A phenylalanine on a strand, with a tyrosine on a strand nearby, gives this site its aromatic character. The target is the putative type IV secretion lipoprotein VirB7 from the Chryseobacterium group.

Target sequence: MKKIIFFLSFLIILASCGSDDDICLNSESTPRLQIRFKNGAGQITRVENLIVDVDYGNGKPKNIITQTNVELVLVPLRIDDNPYTDIYFKTAKDGDSSKVRISYEKKAIYVSPACGFKVNYDDLKADLIKSDPVKNIESNETSLTDEGKINFYLHF

Starting minibinder, 67 residues: QPPYSLEEGKKFQKKLKAYLLSKGGDEKVIEYFREEFKELMKKNGFKKQSDEKLDEVFDSMLEAIKQ

Folding the sequences together gives this model.
Amino acid sequence: MKKIIFFLSFLIILASCGSDDDICLNSESTPRLQIRFKNGAGQITRVENLIVDVDYGNGKPKNIITQTNVELVLVPLRIDDNPYTDIYFKTAKDGDSSKVRISYEKKAIYVSPACGFKVNYDDLKADLIKSDPVKNIESNETSLTDEGKINFYLHF
Amino acid sequence: QPPYSLEEGKKFQKKLKAYLLSKGGDEKVIEYFREEFKELMKKNGFKKQSDEKLDEVFDSMLEAIKQ
């Protein structure tokens, strides 16, 4: 018991002598869902006013984005055992809210001792549960392993 | 918004590392950790990952900790 504690304490000191493997970069964390936007003509567009709320499982959507002139959004998905994340989109504070259900398969990935585990998402599927202001959802990349690819386009 | 990590997975990693640094390498003890890990992961929302896939994740962790 004391020998294990002493040995463990000594090794912790050695690990804190610093190396790049003691650092967890943001790129090594669970990726956020990337959404971009298209207008009625199908052209890539910016959204003048955008409010994004996410239901993380307590029944009260949390506001994660309130921005103007928005080119894209990065939306953190749920990491619990729920197989989907509900996302709400508005283009005006008192306007109608679109409801989008993102369903997926989660995969656990071991990153490193410093970072621990991350979640990757496979088989992304979007269902537009309530339209307006969002008119349609276009699927693009259905695997979410990093933040370098667009997963969906929302058509307004 | 915040990066997500498996907090219980991080705690498990520390426990396994402590064992390996003390007197690790007993195959029966490692198999106990493997089964405990798979149960932990299934409890944390990875029920649909096959045992084979979870074993691959455990092996990746074990190999990295041994470095």

All structures and binding effects here are predicted by computation, and none is measured at the bench.

In the starting model, the binder's Leu6, Phe37, Val57 and Met61 surround target Phe117, while its Gln13, Ser60, Met61 and Ala64 meet target Tyr110. A binder loop lies along the target strand from Glu105 to Ala108. Each round mutates the reference, meaning the best design so far, and is judged against it.

Round 1 makes F46Y and Q49G in that loop. Phe46 rests against target Lys106, Lys107, Ala108 and Val119, while Gln49 touches Lys107 and hydrogen-bonds to the Ala108 backbone. The pair is predicted to impair binding severely, and no reliable pose emerges. Burying a hydroxyl or losing the hydrogen bond could each be responsible.

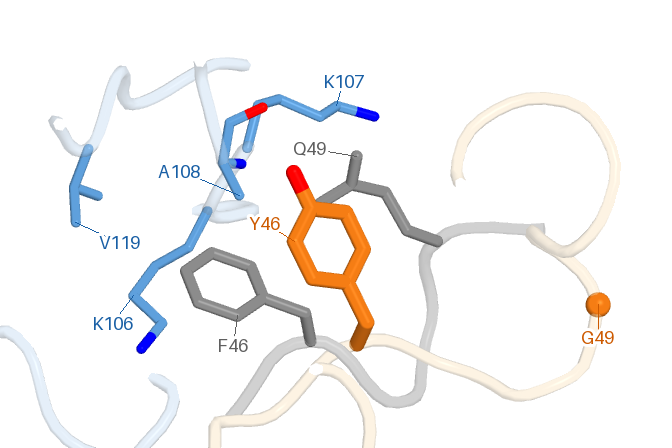
F46Y and Q49G on the earlier pose, with old side chains gray, new ones orange, and target Lys106, Lys107, Ala108 and Val119 blue. Dashes in these pictures mark polar contacts in a single prediction; only those that persist from model to model count as bonds in the text.

Round 2 combines P3N and A64M. Pro3, near the binder's N-terminus, grazes target Ser29, and Ala64 on helix 3 contacts target Tyr110 and Pro113. Predicted binding is essentially unchanged, so the reference stays. Asn3 settles against Ser29 and Met64 keeps alanine's partners, suggesting room for a longer side chain with little to gain.

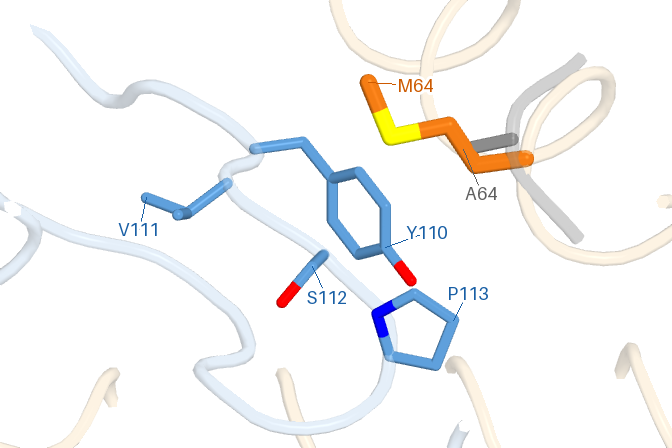
A64M beside target Tyr110, Val111, Ser112 and Pro113.

Round 3 tests M41E on helix 2, where methionine only brushes target Ala108. The modelled interface deteriorates sharply, and the binder cannot be placed with confidence. So light a contact hardly explains this, though the charge may disturb nonpolar packing within the binder.

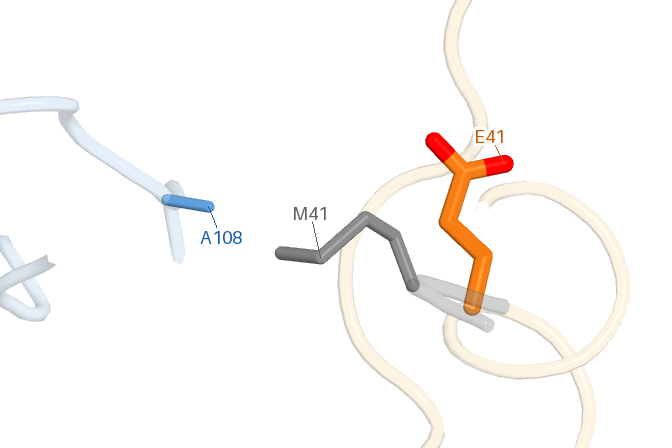
M41E laid onto the earlier pose near target Ala108.

Round 4 introduces Y4S and S5P. Tyr4 lies against target Thr30, and Ser5, at the start of helix 1, skims target Ile79, Cys115 and Phe117. The variant strongly outperforms in silico and becomes the reference. Ser4 now contacts Ile79, and Pro5 sits against Ile79 and Asp80. Proline may steady the helix start while offering its ring to this target loop, but the two mutations are not separated here.

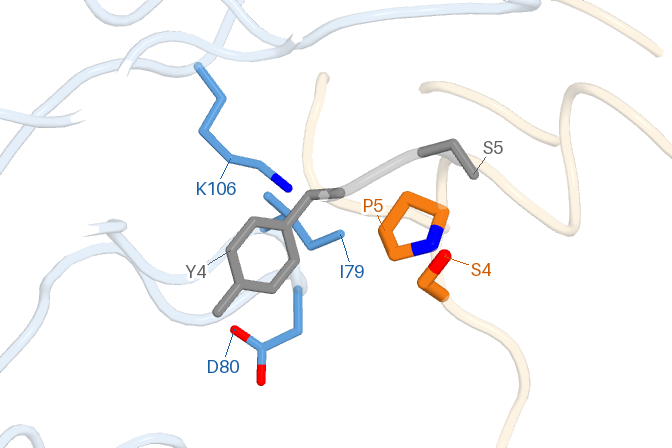
Y4S and S5P near target Ile79, Asp80 and Lys106, with the old binder laid onto the new pose.

Round 5 makes Q49R, replacing the loop glutamine that touches target Lys107 and bonds to the Ala108 backbone. The mutation is computed to be highly unfavorable, leaving the pose uncertain. Arginine probably cannot reproduce that bond, and it brings positive charge toward the target's lysines.

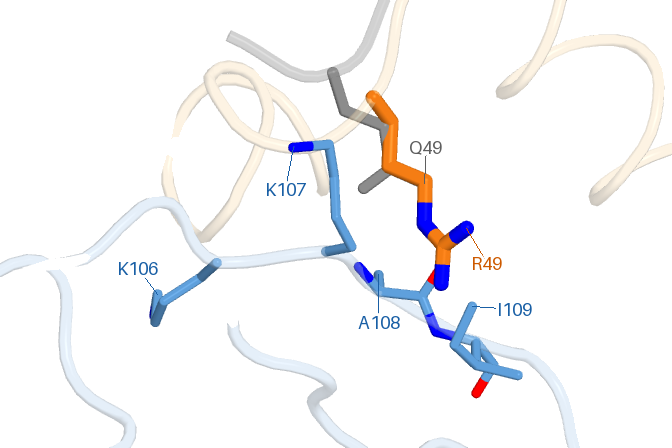
Q49R on the earlier pose, alongside target Lys106 through Ile109.

Round 6 alters helix 3 with M61S and I65V. Met61 spans target Tyr110 and Phe117, whereas Ile65 scarcely reaches Tyr110. This variant underperforms badly in silico and has no dependable pose. Shortening both side chains plausibly leaves a gap beside the aromatic rings.

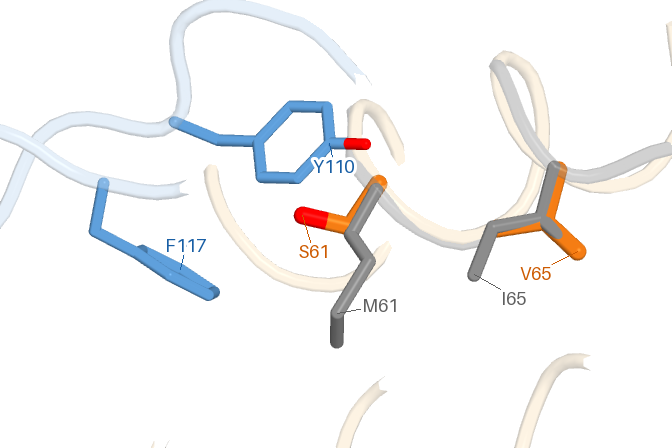
M61S and I65V on the earlier pose, with target Tyr110 and Phe117.

Round 7 tries P5L at the proline that meets target Ile79 and Asp80. It is predicted to impair binding. Leu5 contacts target Phe117 instead, and binder Leu6 loses its contact with target Lys118. Proline itself therefore seems to matter, perhaps by seating the helix start against the target loop.

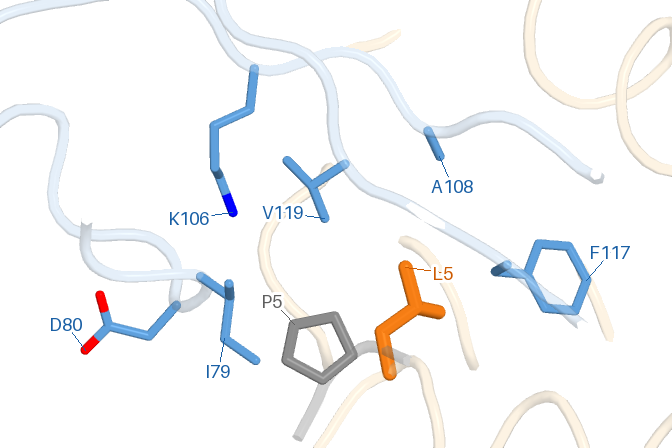
P5L among target residues including Ile79, Asp80 and Phe117.

Round 8 pairs V57K and S60W on helix 3, where Val57 touches target Phe117 and Ser60 touches target Tyr110. The modelled interface deteriorates greatly, with no trustworthy placement. Lysine would put a charge against a nonpolar ring, and tryptophan may be too large for serine's space.

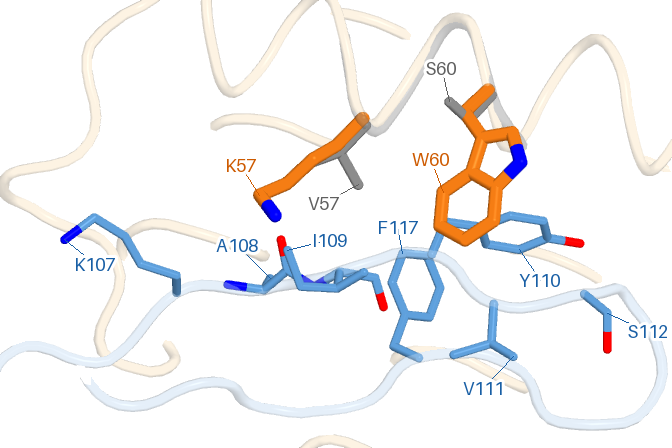
V57K and S60W on the earlier pose, facing target Lys107 through Ser112 and Phe117.

Round 9 makes Q13H and M61I. Gln13 on helix 1 hydrogen-bonds to target Tyr110 and the Pro113 backbone, and Met61 lies against Tyr110 and Phe117. Together the mutations are computed to be very unfavorable, and the pose is unresolved. Histidine may miss glutamine's bonding geometry, while branched isoleucine may fit poorly where flexible methionine sits.

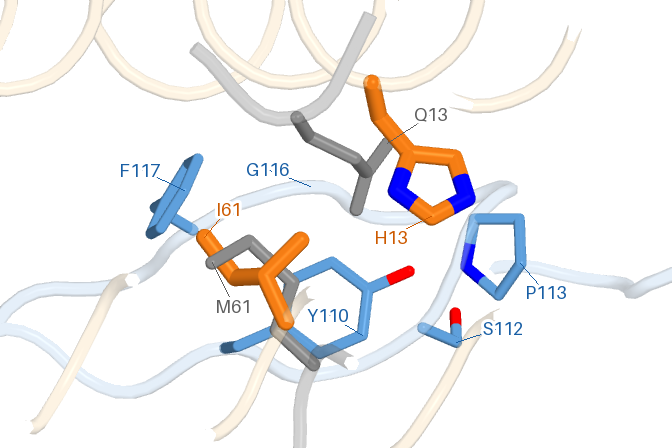
Q13H and M61I near target Tyr110, Pro113 and Phe117.

Round 10 brings Q13Y and K17N, replacing the same glutamine and a helix 1 lysine that forms a salt bridge with target Asp20. The variant falls far short of the reference in silico and yields no convincing complex. Disrupted polar links, tyrosine's bulk, or both could account for it.

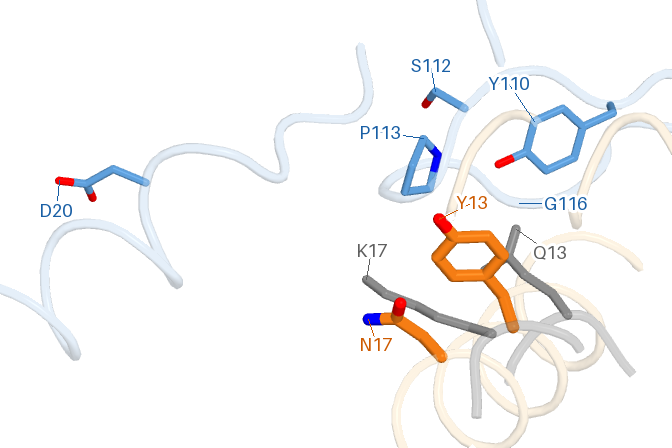
Q13Y and K17N with target Asp20, Tyr110 and Pro113.

Round 11 tests G45Q at a loop glycine in faint contact with target Asp81 and Lys106. It is predicted to impair binding heavily, and no clear pose results. The turn after helix 2 may need backbone angles that glycine adopts easily, or may lack room for a side chain.

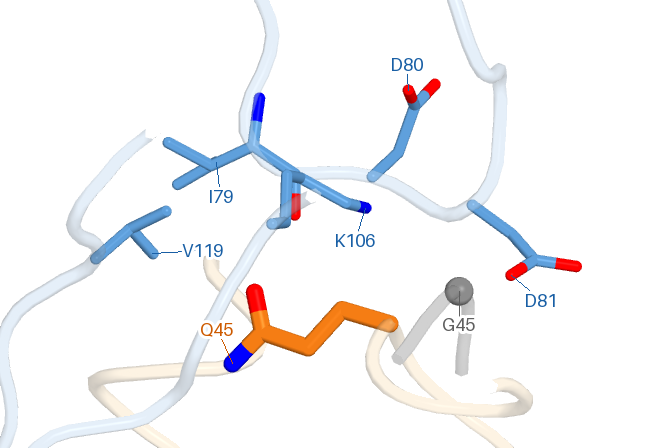
G45Q near target Asp81, Lys106 and Val119.

Round 12 combines L21A on helix 1 with Y32K on helix 2. Neither original residue has a lasting contact with the target. The pair is computed to be favorable and is carried into the reference. The new residues also make no consistent contact, so the interface does not explain the gain.

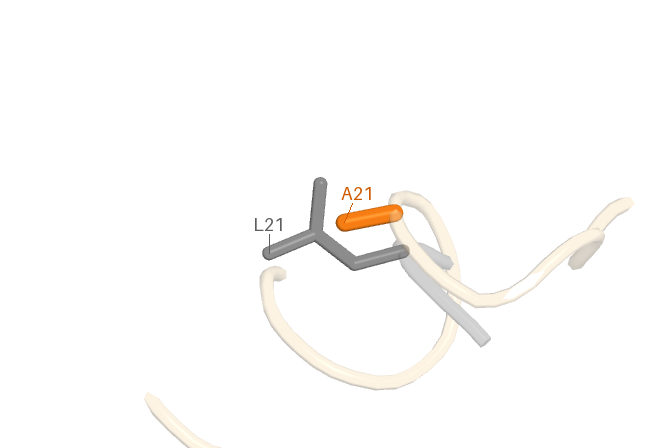
L21A, with no target residue close enough to draw.

Round 13 makes L6K and F37H. Leu6 on helix 1 nestles against target Ile79, Phe117 and Lys118, and Phe37 on helix 2 also meets Phe117. The modelled interface deteriorates drastically, leaving no reliable pose. Both replacements are more polar, which likely spoils the hydrophobic cover over Phe117.

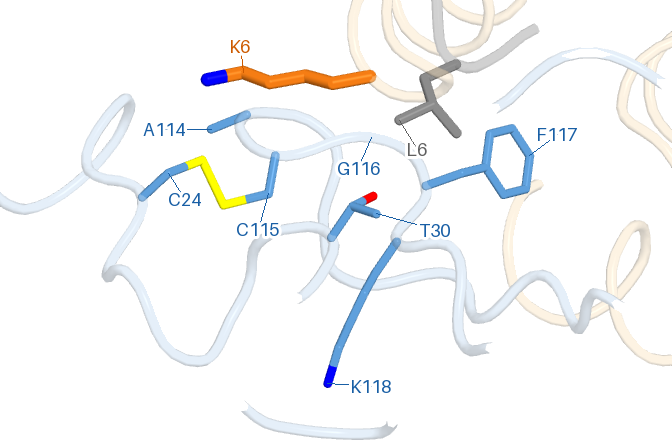
L6K near target residues including Cys115, Phe117 and Lys118.

Round 14 tries S4F just before helix 1, where serine touches target Ile79 only lightly in the current reference. It underperforms by a wide margin in silico. Phe4 makes the same glancing contact, so the cause is unclear, although this and round 4 both fit a preference for a small residue over an aromatic one.

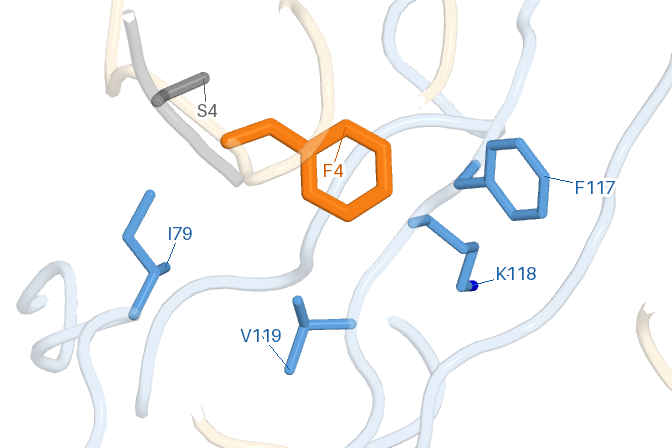
S4F near target Ile79 and Phe117 through Val119, with the old binder laid onto the new pose.

Round 15 introduces K53D on helix 3, at a lysine with no persistent target contact. The mutation is predicted to improve binding and joins the reference. Asp53 just reaches target Lys107. No salt bridge appears, but the reversed charge may suit this lysine-rich strand.

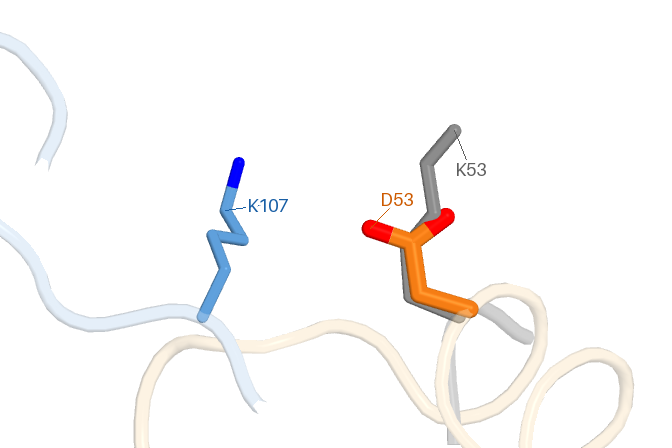
K53D beside target Lys107.

Round 16 pairs P5S with Q13M. Pro5 rests on target Ile79 and Asp80, while Gln13 contacts and hydrogen-bonds to both Tyr110 and Pro113. The combination is computed to be strongly unfavorable. Ser5 trades proline's packing for a hydrogen bond to the Ile79 backbone, and Met13 still touches Tyr110 but makes neither of glutamine's bonds. Either loss could contribute.

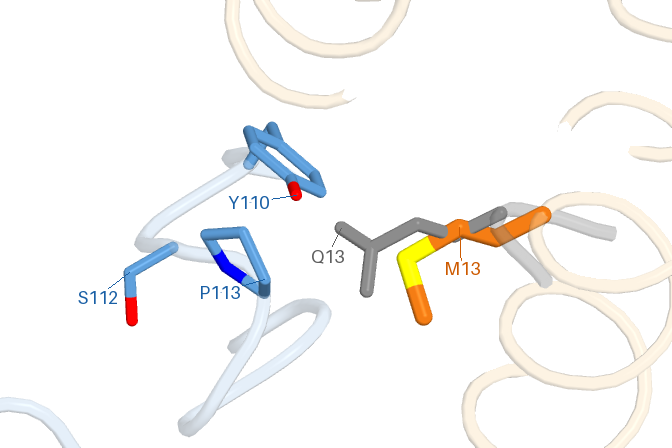
Q13M with target Tyr110, Ser112 and Pro113.

The best design is the reference from round 15, carrying Y4S, S5P, L21A, Y32K and K53D. It far outperforms the start in silico, and its interface is modelled with confidence.

Final sequence: QPPSPLEEGKKFQKKLKAYLASKGGDEKVIEKFREEFKELMKKNGFKKQSDEDLDEVFDSMLEAIKQ

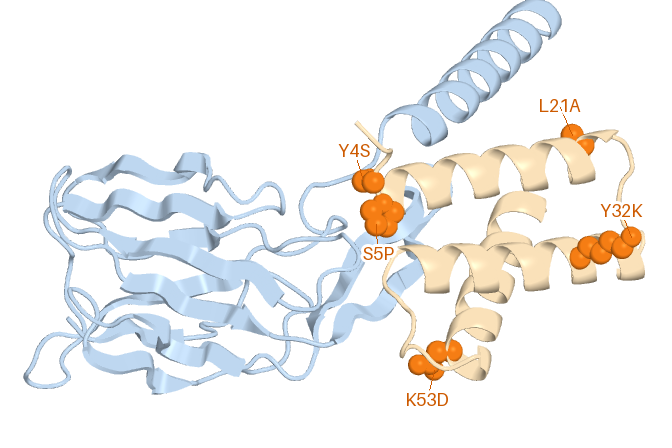
The final complex, with the target pale blue, the binder pale orange and side chains that differ from the start as orange spheres.

The predictions favor a binder that covers target Phe117 with nonpolar side chains, here Leu6, Phe37, Val57 and Met61. At target Tyr110 and Pro113, they favor Gln13 for its hydrogen bonds, supported by Ser60, Met61 and Ala64, with methionine apparently tolerated at position 64. This evidence comes from paired mutations, so individual contributions remain uncertain.

Along the target strand, the preferred binder loop keeps Gly45, Phe46 for packing and Gln49 for its bond to the Ala108 backbone. Binder Lys48 forms a modelled salt bridge with target Glu105, and aspartate is preferred over lysine at binder position 53. By target Ile79 and Asp80, the models favor a small residue at binder position 4 followed by Pro5. They disfavor charged or polar replacements around Phe117, glutamate at binder position 41, an aromatic ring at position 4, and variants that give up Gln13 or Gln49.